Reshaping a minibinder for shikimate kinase

The target is shikimate kinase from Alicyclobacillus, an enzyme that phosphorylates shikimate on the route to aromatic amino acids. The site spans several helices and loops, mixing hydrophobic side chains, charged groups and exposed backbone.

Target sequence: MQRLALIGFMASGKSTVGEVVATRLDVPFVDLDRYVETKTGMTIPDIFVTLGEQRFRAIESEALRAIGRDMQCVVLATGGGAIVHPANRELLKASFTTVYLRAKPETILDRLKNAATQRPLLQVGGDPVQRVRDLLMQRQSWYEDVASWIVDVDHGSVEEIAQSVIETAIGE

Starting minibinder, 71 residues: RELTDAEYRQAFDDAEYEPDLPEKTFLVALRFTDGDEVYNALIEAPFDYFREGQEAKLLALAREAYEEARQ

Folding the sequences together gives this model.
Amino acid sequence: MQRLALIGFMASGKSTVGEVVATRLDVPFVDLDRYVETKTGMTIPDIFVTLGEQRFRAIESEALRAIGRDMQCVVLATGGGAIVHPANRELLKASFTTVYLRAKPETILDRLKNAATQRPLLQVGGDPVQRVRDLLMQRQSWYEDVASWIVDVDHGSVEEIAQSVIETAIGE
Amino acid sequence: RELTDAEYRQAFDDAEYEPDLPEKTFLVALRFTDGDEVYNALIEAPFDYFREGQEAKLLALAREAYEEARQ
């Protein structure tokens, strides 16, 4: 049996698709960010602003390592920034079969905004639409390098995407 | 309708976050429910707004996002 990790940017469907995949495979589903919050008693933003990025990444790596050690069968969804940290990339490659849920920036933005309420985005200090594009561009090669498999998620239902993940990563 | 502070807090508790470290901000995907209506908003919130004592600033951002999304 194997440990399956879903990676991808926010709104790519990691948790939604991951829950369906876990149900179909009859294995636990774990959201790495929620796991970290439970273990620390702190929200993700609180960890960043109180302890800083380096400490957050160390906690994240410790959690990822514990899941890889303690769970023989699992579907794991990581946060979109997990692959930024080199140690996490190595842990994912060593201990998980990793599927990148790949979405175009437009798909991500459509999912983050009500289509009927296309404007405006309220912001302080920046342009959130442009930040989505920039962050996705910065991370794309890391997602693709870490992934054992890539599943495009721009089309199809959650159920169809979950089936594609299973056929691709688990298949014959 | 107007949402309560508790409803805005819940939106942040349920939100997806992506840190933007050079900018020292989070991209925050908020989801608001008003009866049968669902409104999605993407905001960019400075790290400092999540520090103790800054909640009023954070909730003000959410309130503005909600009002814009439902228009």

All structures and binding effects described here are computed predictions, and none is an experimental measurement. Each trial applies one or two swaps to the current lead, the best design so far, beginning with the starting sequence. Swaps are always in the binder.

1. L21→N changes a loop leucine that rests against target E53. The predicted binding call is a loss. The asparagine only grazes E53, the binder shifts, and binder F47 and F50 leave target V49, although new contacts form with target R119. A shorter, polar side chain probably supports this loop less well.

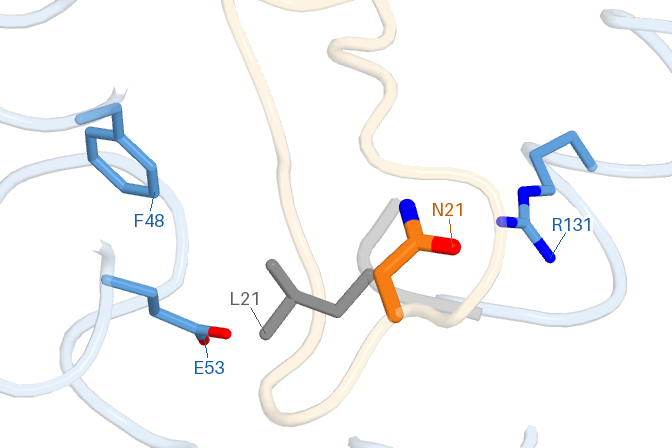
L21→N is shown with the old side chain in gray, the new one in orange, and target F48, E53 and R131 in blue. Throughout, dashed lines are the polar contacts of just the one model drawn; the discussion ignores those that don't recur across predictions.

2. A29→I enlarges a strand residue that skims target M10 and L112, while L61→Q changes a helix residue with no lasting target contact. Against the target, the pair makes for an essentially unchanged binder in the prediction, and is not kept. I29 now sits against M10 and L112, and Q61 reaches target V124. Added contact evidently need not improve a design.

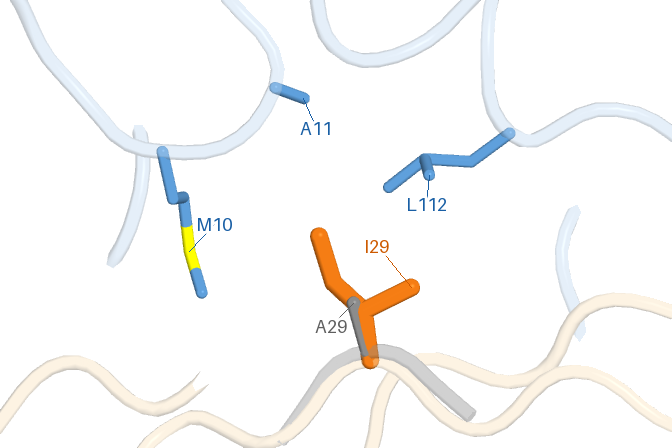
A29→I is shown beside target M10, A11 and L112.

3. E18→A comes with F26→L. Binder E18 lies against target F9, M10 and G80, hydrogen-bonds to the backbone of the latter two, and forms a salt bridge with target R139. Binder F26 leans on target P45 and F48. The way I see it, the pair is a predicted loss for binding. A18 touches only target L135, L26 hardly reaches P45, and the binder shifts, with its E16 taking over the bridge to R139. Either trimmed side chain could be responsible.

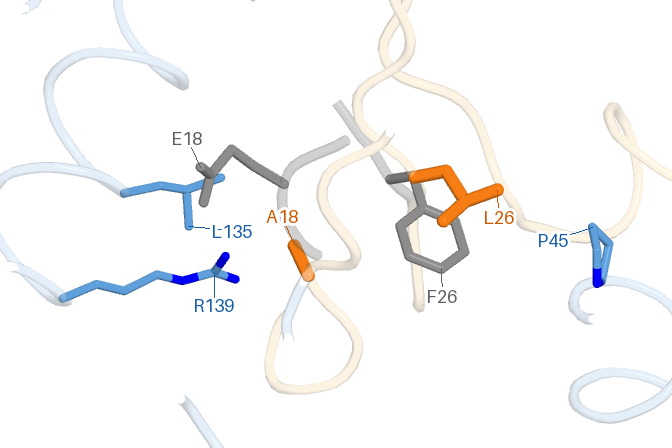
E18→A and F26→L are shown near target P45, L135 and R139, with the old binder laid onto the new pose.

4. E18→L replaces the same hydrogen-bonding glutamate, and L27→P replaces a strand leucine nestled against target P128, R131 and V132. This variant is expected to bind less tightly than the current lead. L18 retains the packing but loses the hydrogen bonds and salt bridge, while P27 contacts target L135 instead. Shape alone may not replace the carboxylate, though proline could also disturb its strand.

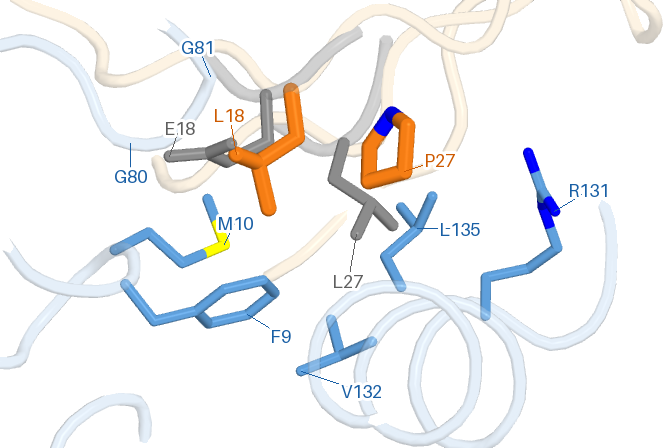
E18→L and L27→P are shown among target F9, M10, G80, R131, V132 and L135.

5. L61→A shortens the helix leucine, which has no regular partner on the target. The computed binding call is no real change, so the leucine stays. A61 just brushes target V124, and binder E18 and P19 add contacts at the target's G80 and G81 loop. In this design, the leucine seems to contribute little.

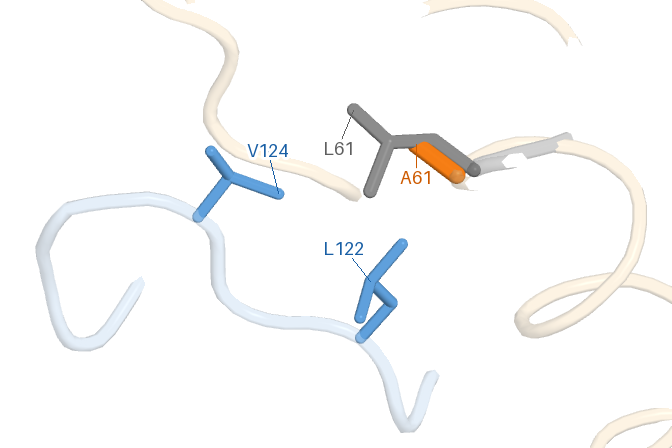
L61→A is shown near target L122 and V124.

6. Y17→M replaces a first-strand tyrosine that lies on target P45. Against the target, this swap is predicted to make a worse binder. Methionine still touches P45, but the pose shifts, binder F47 and F50 leave target V49, and binder R51 loses its hydrogen bond to that residue's backbone. Aromatic rings stack well on proline, and this one may help orient the binder.

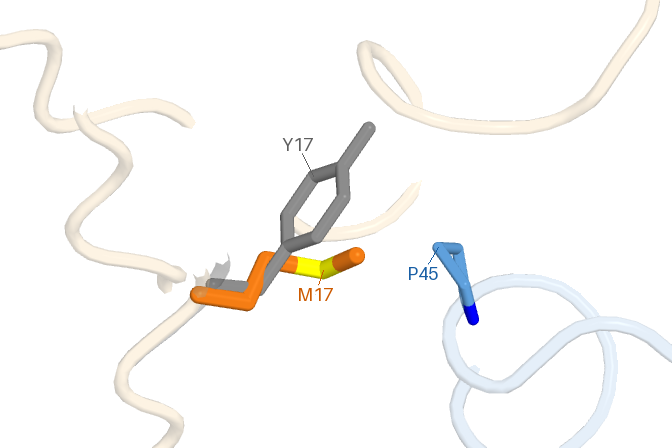
Y17→M is shown beside target P45.

7. I43→L and P46→L alter two third-strand residues, neither in steady contact with the target. As I read the prediction, this is a large loss for binding. The variant cannot be placed reliably on the target, so there are no contacts to interpret. The swaps may disturb the binder's own shape, for instance by removing proline's backbone restraint, but their effects cannot be separated.

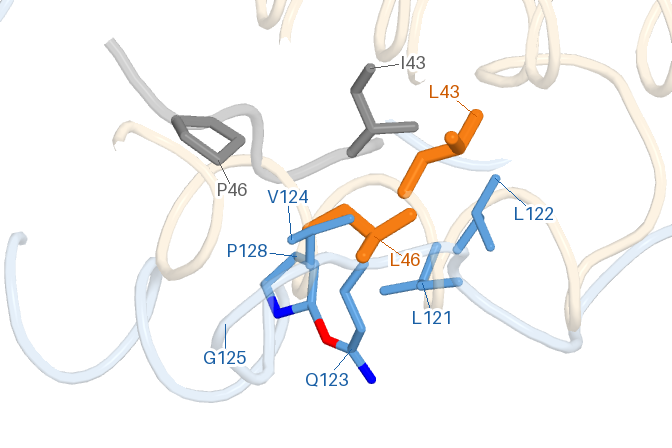
P46→L and I43→L are shown near target L121 through G125 and P128, with the variant laid onto the earlier design's pose.

8. E16→R and E44→R reverse two charges. Binder E16 touches target M10 and hydrogen-bonds to the backbone of target A11, while E44 skims target G126, D127, P128 and R131. The variant is expected to bind about as well as the current lead, which stays. R16 gains a hydrogen bond to target S15 and a salt bridge to target D31, and R44 meets target G125, P128 and R131. Repulsion from target R34 and R131, respectively, may offset these gains.

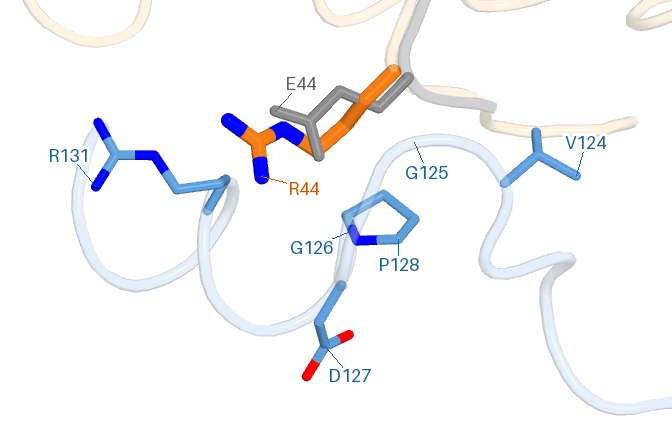
E44→R is shown beside target V124 through P128 and R131.

9. E68→F puts a ring on a helix position that grazes target T117 and R119. The modelled binding call is little or no change, and the swap is not carried forward. F68 settles against target R119, P120 and L122. The contacts do not explain why this extra packing brings no benefit.

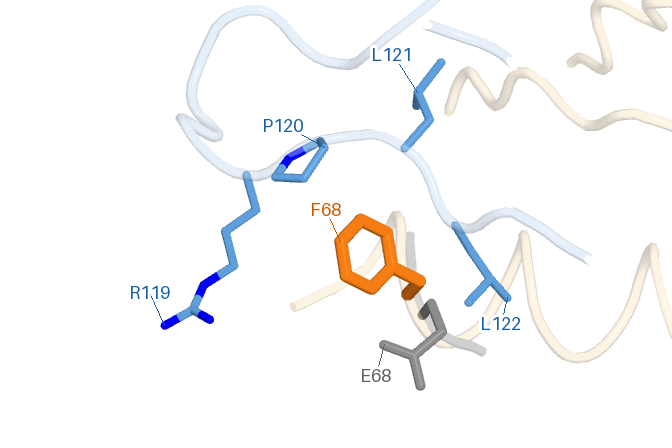
E68→F is shown with target R119, P120, L121 and L122.

10. N40→G and L42→Q change the third strand, where N40 contacts target K113 and L42 contacts target L112 and P128. Against the target, the pair makes for a worse predicted binder. G40 lets go of K113 and only brushes target A115. Q42 keeps the leucine's partners but offers them a polar amide. Lost packing, a looser strand or that polarity mismatch could each contribute.

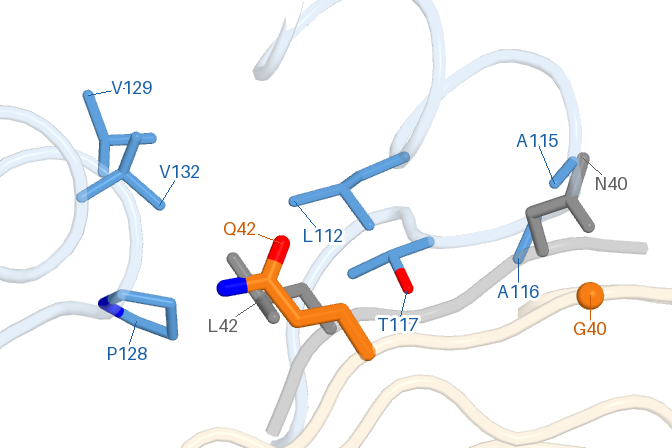
L42→Q and N40→G are shown near target L112, A115, P128 and V132.

11. L21→M revisits the loop leucine beside target E53, and T25→S trims a strand residue with no lasting target contact. The way I see it, the pair is a predicted gain for binding, and it becomes the current lead. M21 keeps E53 and adds target F48, while S25 still has no steady partner. Binder E18 also gains a hydrogen bond to the backbone of target G81. Methionine's longer, flexible reach is a plausible reason, though neither swap is tested alone.

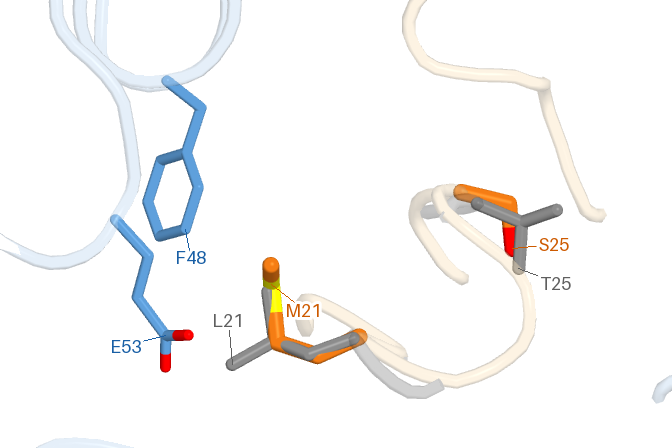
L21→M and T25→S are shown with target F48 and E53.

12. A29→G removes the methyl group that skims target M10 and L112. This variant is predicted to bind more tightly than the current lead and replaces it. G29 makes the same faint contacts, and binder E16 loses a salt bridge to target K14, so the contacts do not explain the gain. Glycine may let the strand settle differently. Simple crowding is less convincing, since the pair containing isoleucine here is tolerated in trial 2.

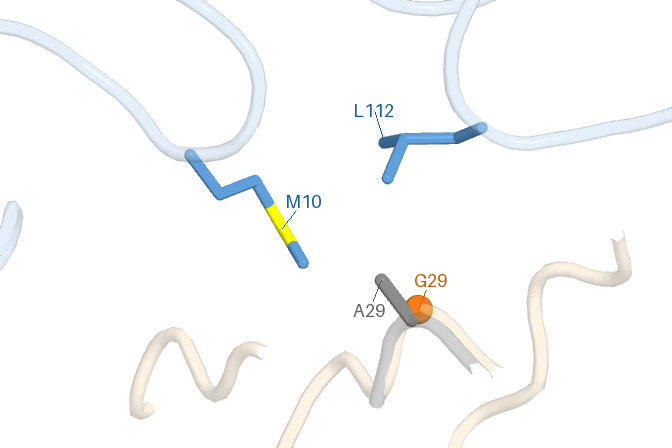
A29→G is shown beside target M10 and L112.

13. A41→G alters a residue whose backbone hydrogen-bonds to that of target L112, and I43→K alters one that grazes target P128. The predicted binding call is a gain, and both swaps join the current lead. G41 keeps the backbone bond, K43 lightly brushes target P120, L122 and P128, and binder A69 now meets target N114. The third strand may fit better along this target loop, but the contacts single out neither swap.

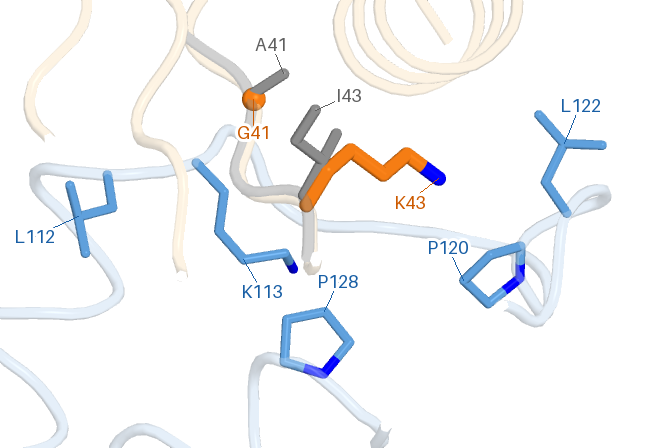
A41→G and I43→K are shown with target L112, K113, P120, L122 and P128.

14. D20→L replaces an aspartate that forms a salt bridge with target R131 and touches target L135. It comes with L61→A, at a leucine that now rests on target V124. Against the target, the pair is computed to make a far worse binder. L20 touches R131 without pairing its charge, A61 loses V124, and binder E18 loses its hydrogen bond to target M10. The missing aspartate may unsettle the first strand. However, the neutral result for L61→A in trial 5 does not clear that swap, because the leucine has since gained a contact.

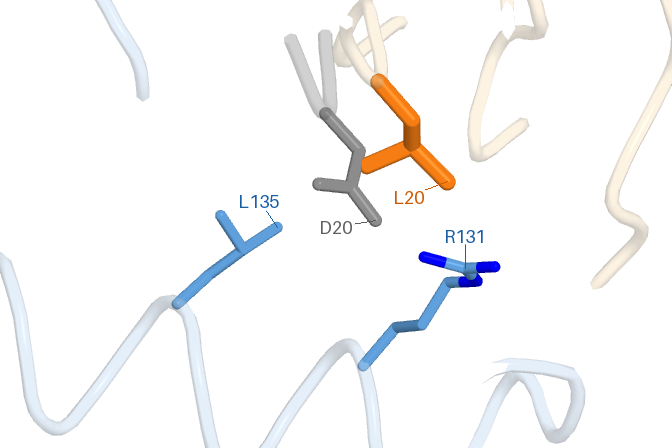
D20→L is shown beside target R131 and L135.

15. K43→L changes the lysine that brushes target P120, L122 and P128, and E68→N shortens a glutamate now resting on P120. To my eye, the prediction is a large loss for binding. Both new residues make only glancing contacts, and binder A69 leaves target N114. Leucine at position 43 also features in the large loss of trial 7, which makes it suspect, but reduced packing on P120 could matter too.

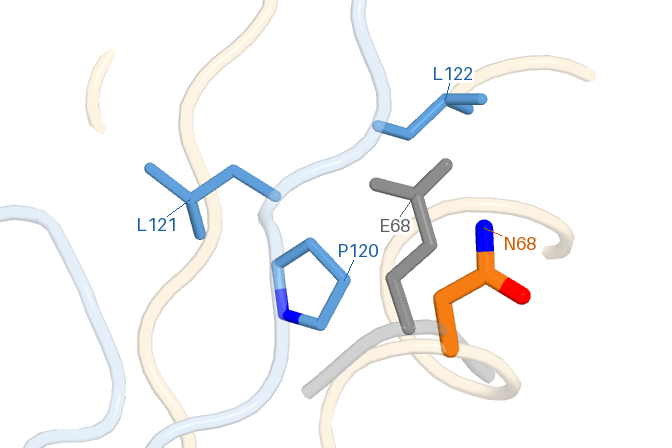
E68→N is shown near target P120, L121 and L122.

16. L61→Y enlarges the helix leucine that contacts target V124. This variant is expected to bind less tightly than the current lead. Y61 keeps V124, hydrogen-bonds to its backbone and adds target L122, so the contact pattern does not account for the loss. Accommodating the bulkier ring may carry a cost.

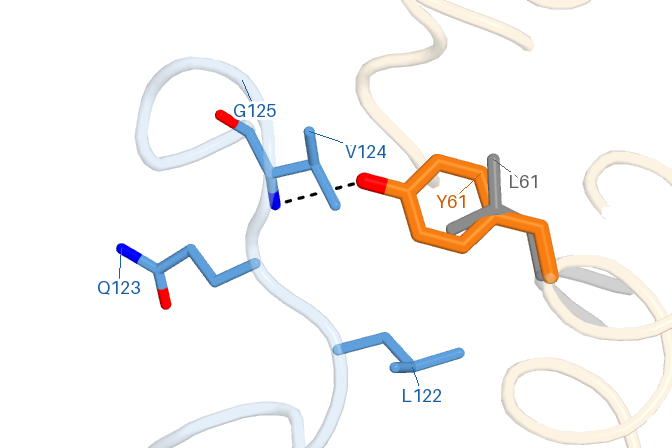
L61→Y is shown with target L122, Q123, V124 and G125.

The best design is the one from trial 13, carrying L21→M, T25→S, A29→G, A41→G and I43→K. It is predicted to bind far better than the starting design, and its interface is modelled with confidence.

Final sequence: RELTDAEYRQAFDDAEYEPDMPEKSFLVGLRFTDGDEVYNGLKEAPFDYFREGQEAKLLALAREAYEEARQ

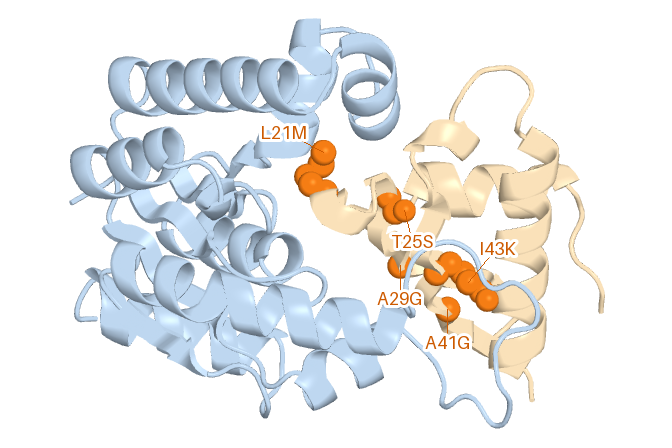
The final complex is shown with the target in pale blue, the binder in pale orange, and side chains that differ from the start as orange spheres.

For this target, the predictions favor a first strand with well-placed acids. Binder E18 reaches the backbone of target M10 and G81 and pairs with target R139, while binder D20 pairs with target R131. Around them, the favored side chains are aromatic or hydrophobic: binder Y17 and F26 on the target's P45 and F48 patch, binder M21 against target F48 and E53, and binder L27 and L42 around target P128. Much of this evidence comes from paired swaps, so individual roles remain inferences.

The predictions also favor glycine at binder position 29, and G41 together with K43 in the third strand, which bonds to the backbone of target L112 and N114. Added bulk at binder positions 61 and 68 brings more contact without a predicted gain. The changes to avoid are nonpolar replacements for the acids at 18 and 20, a short polar residue at 21 and loss of the ring at 17. The paired losses also advise caution with leucine at 26, 43 or 46, proline at 27, glycine at 40, glutamine at 42 and asparagine at 68.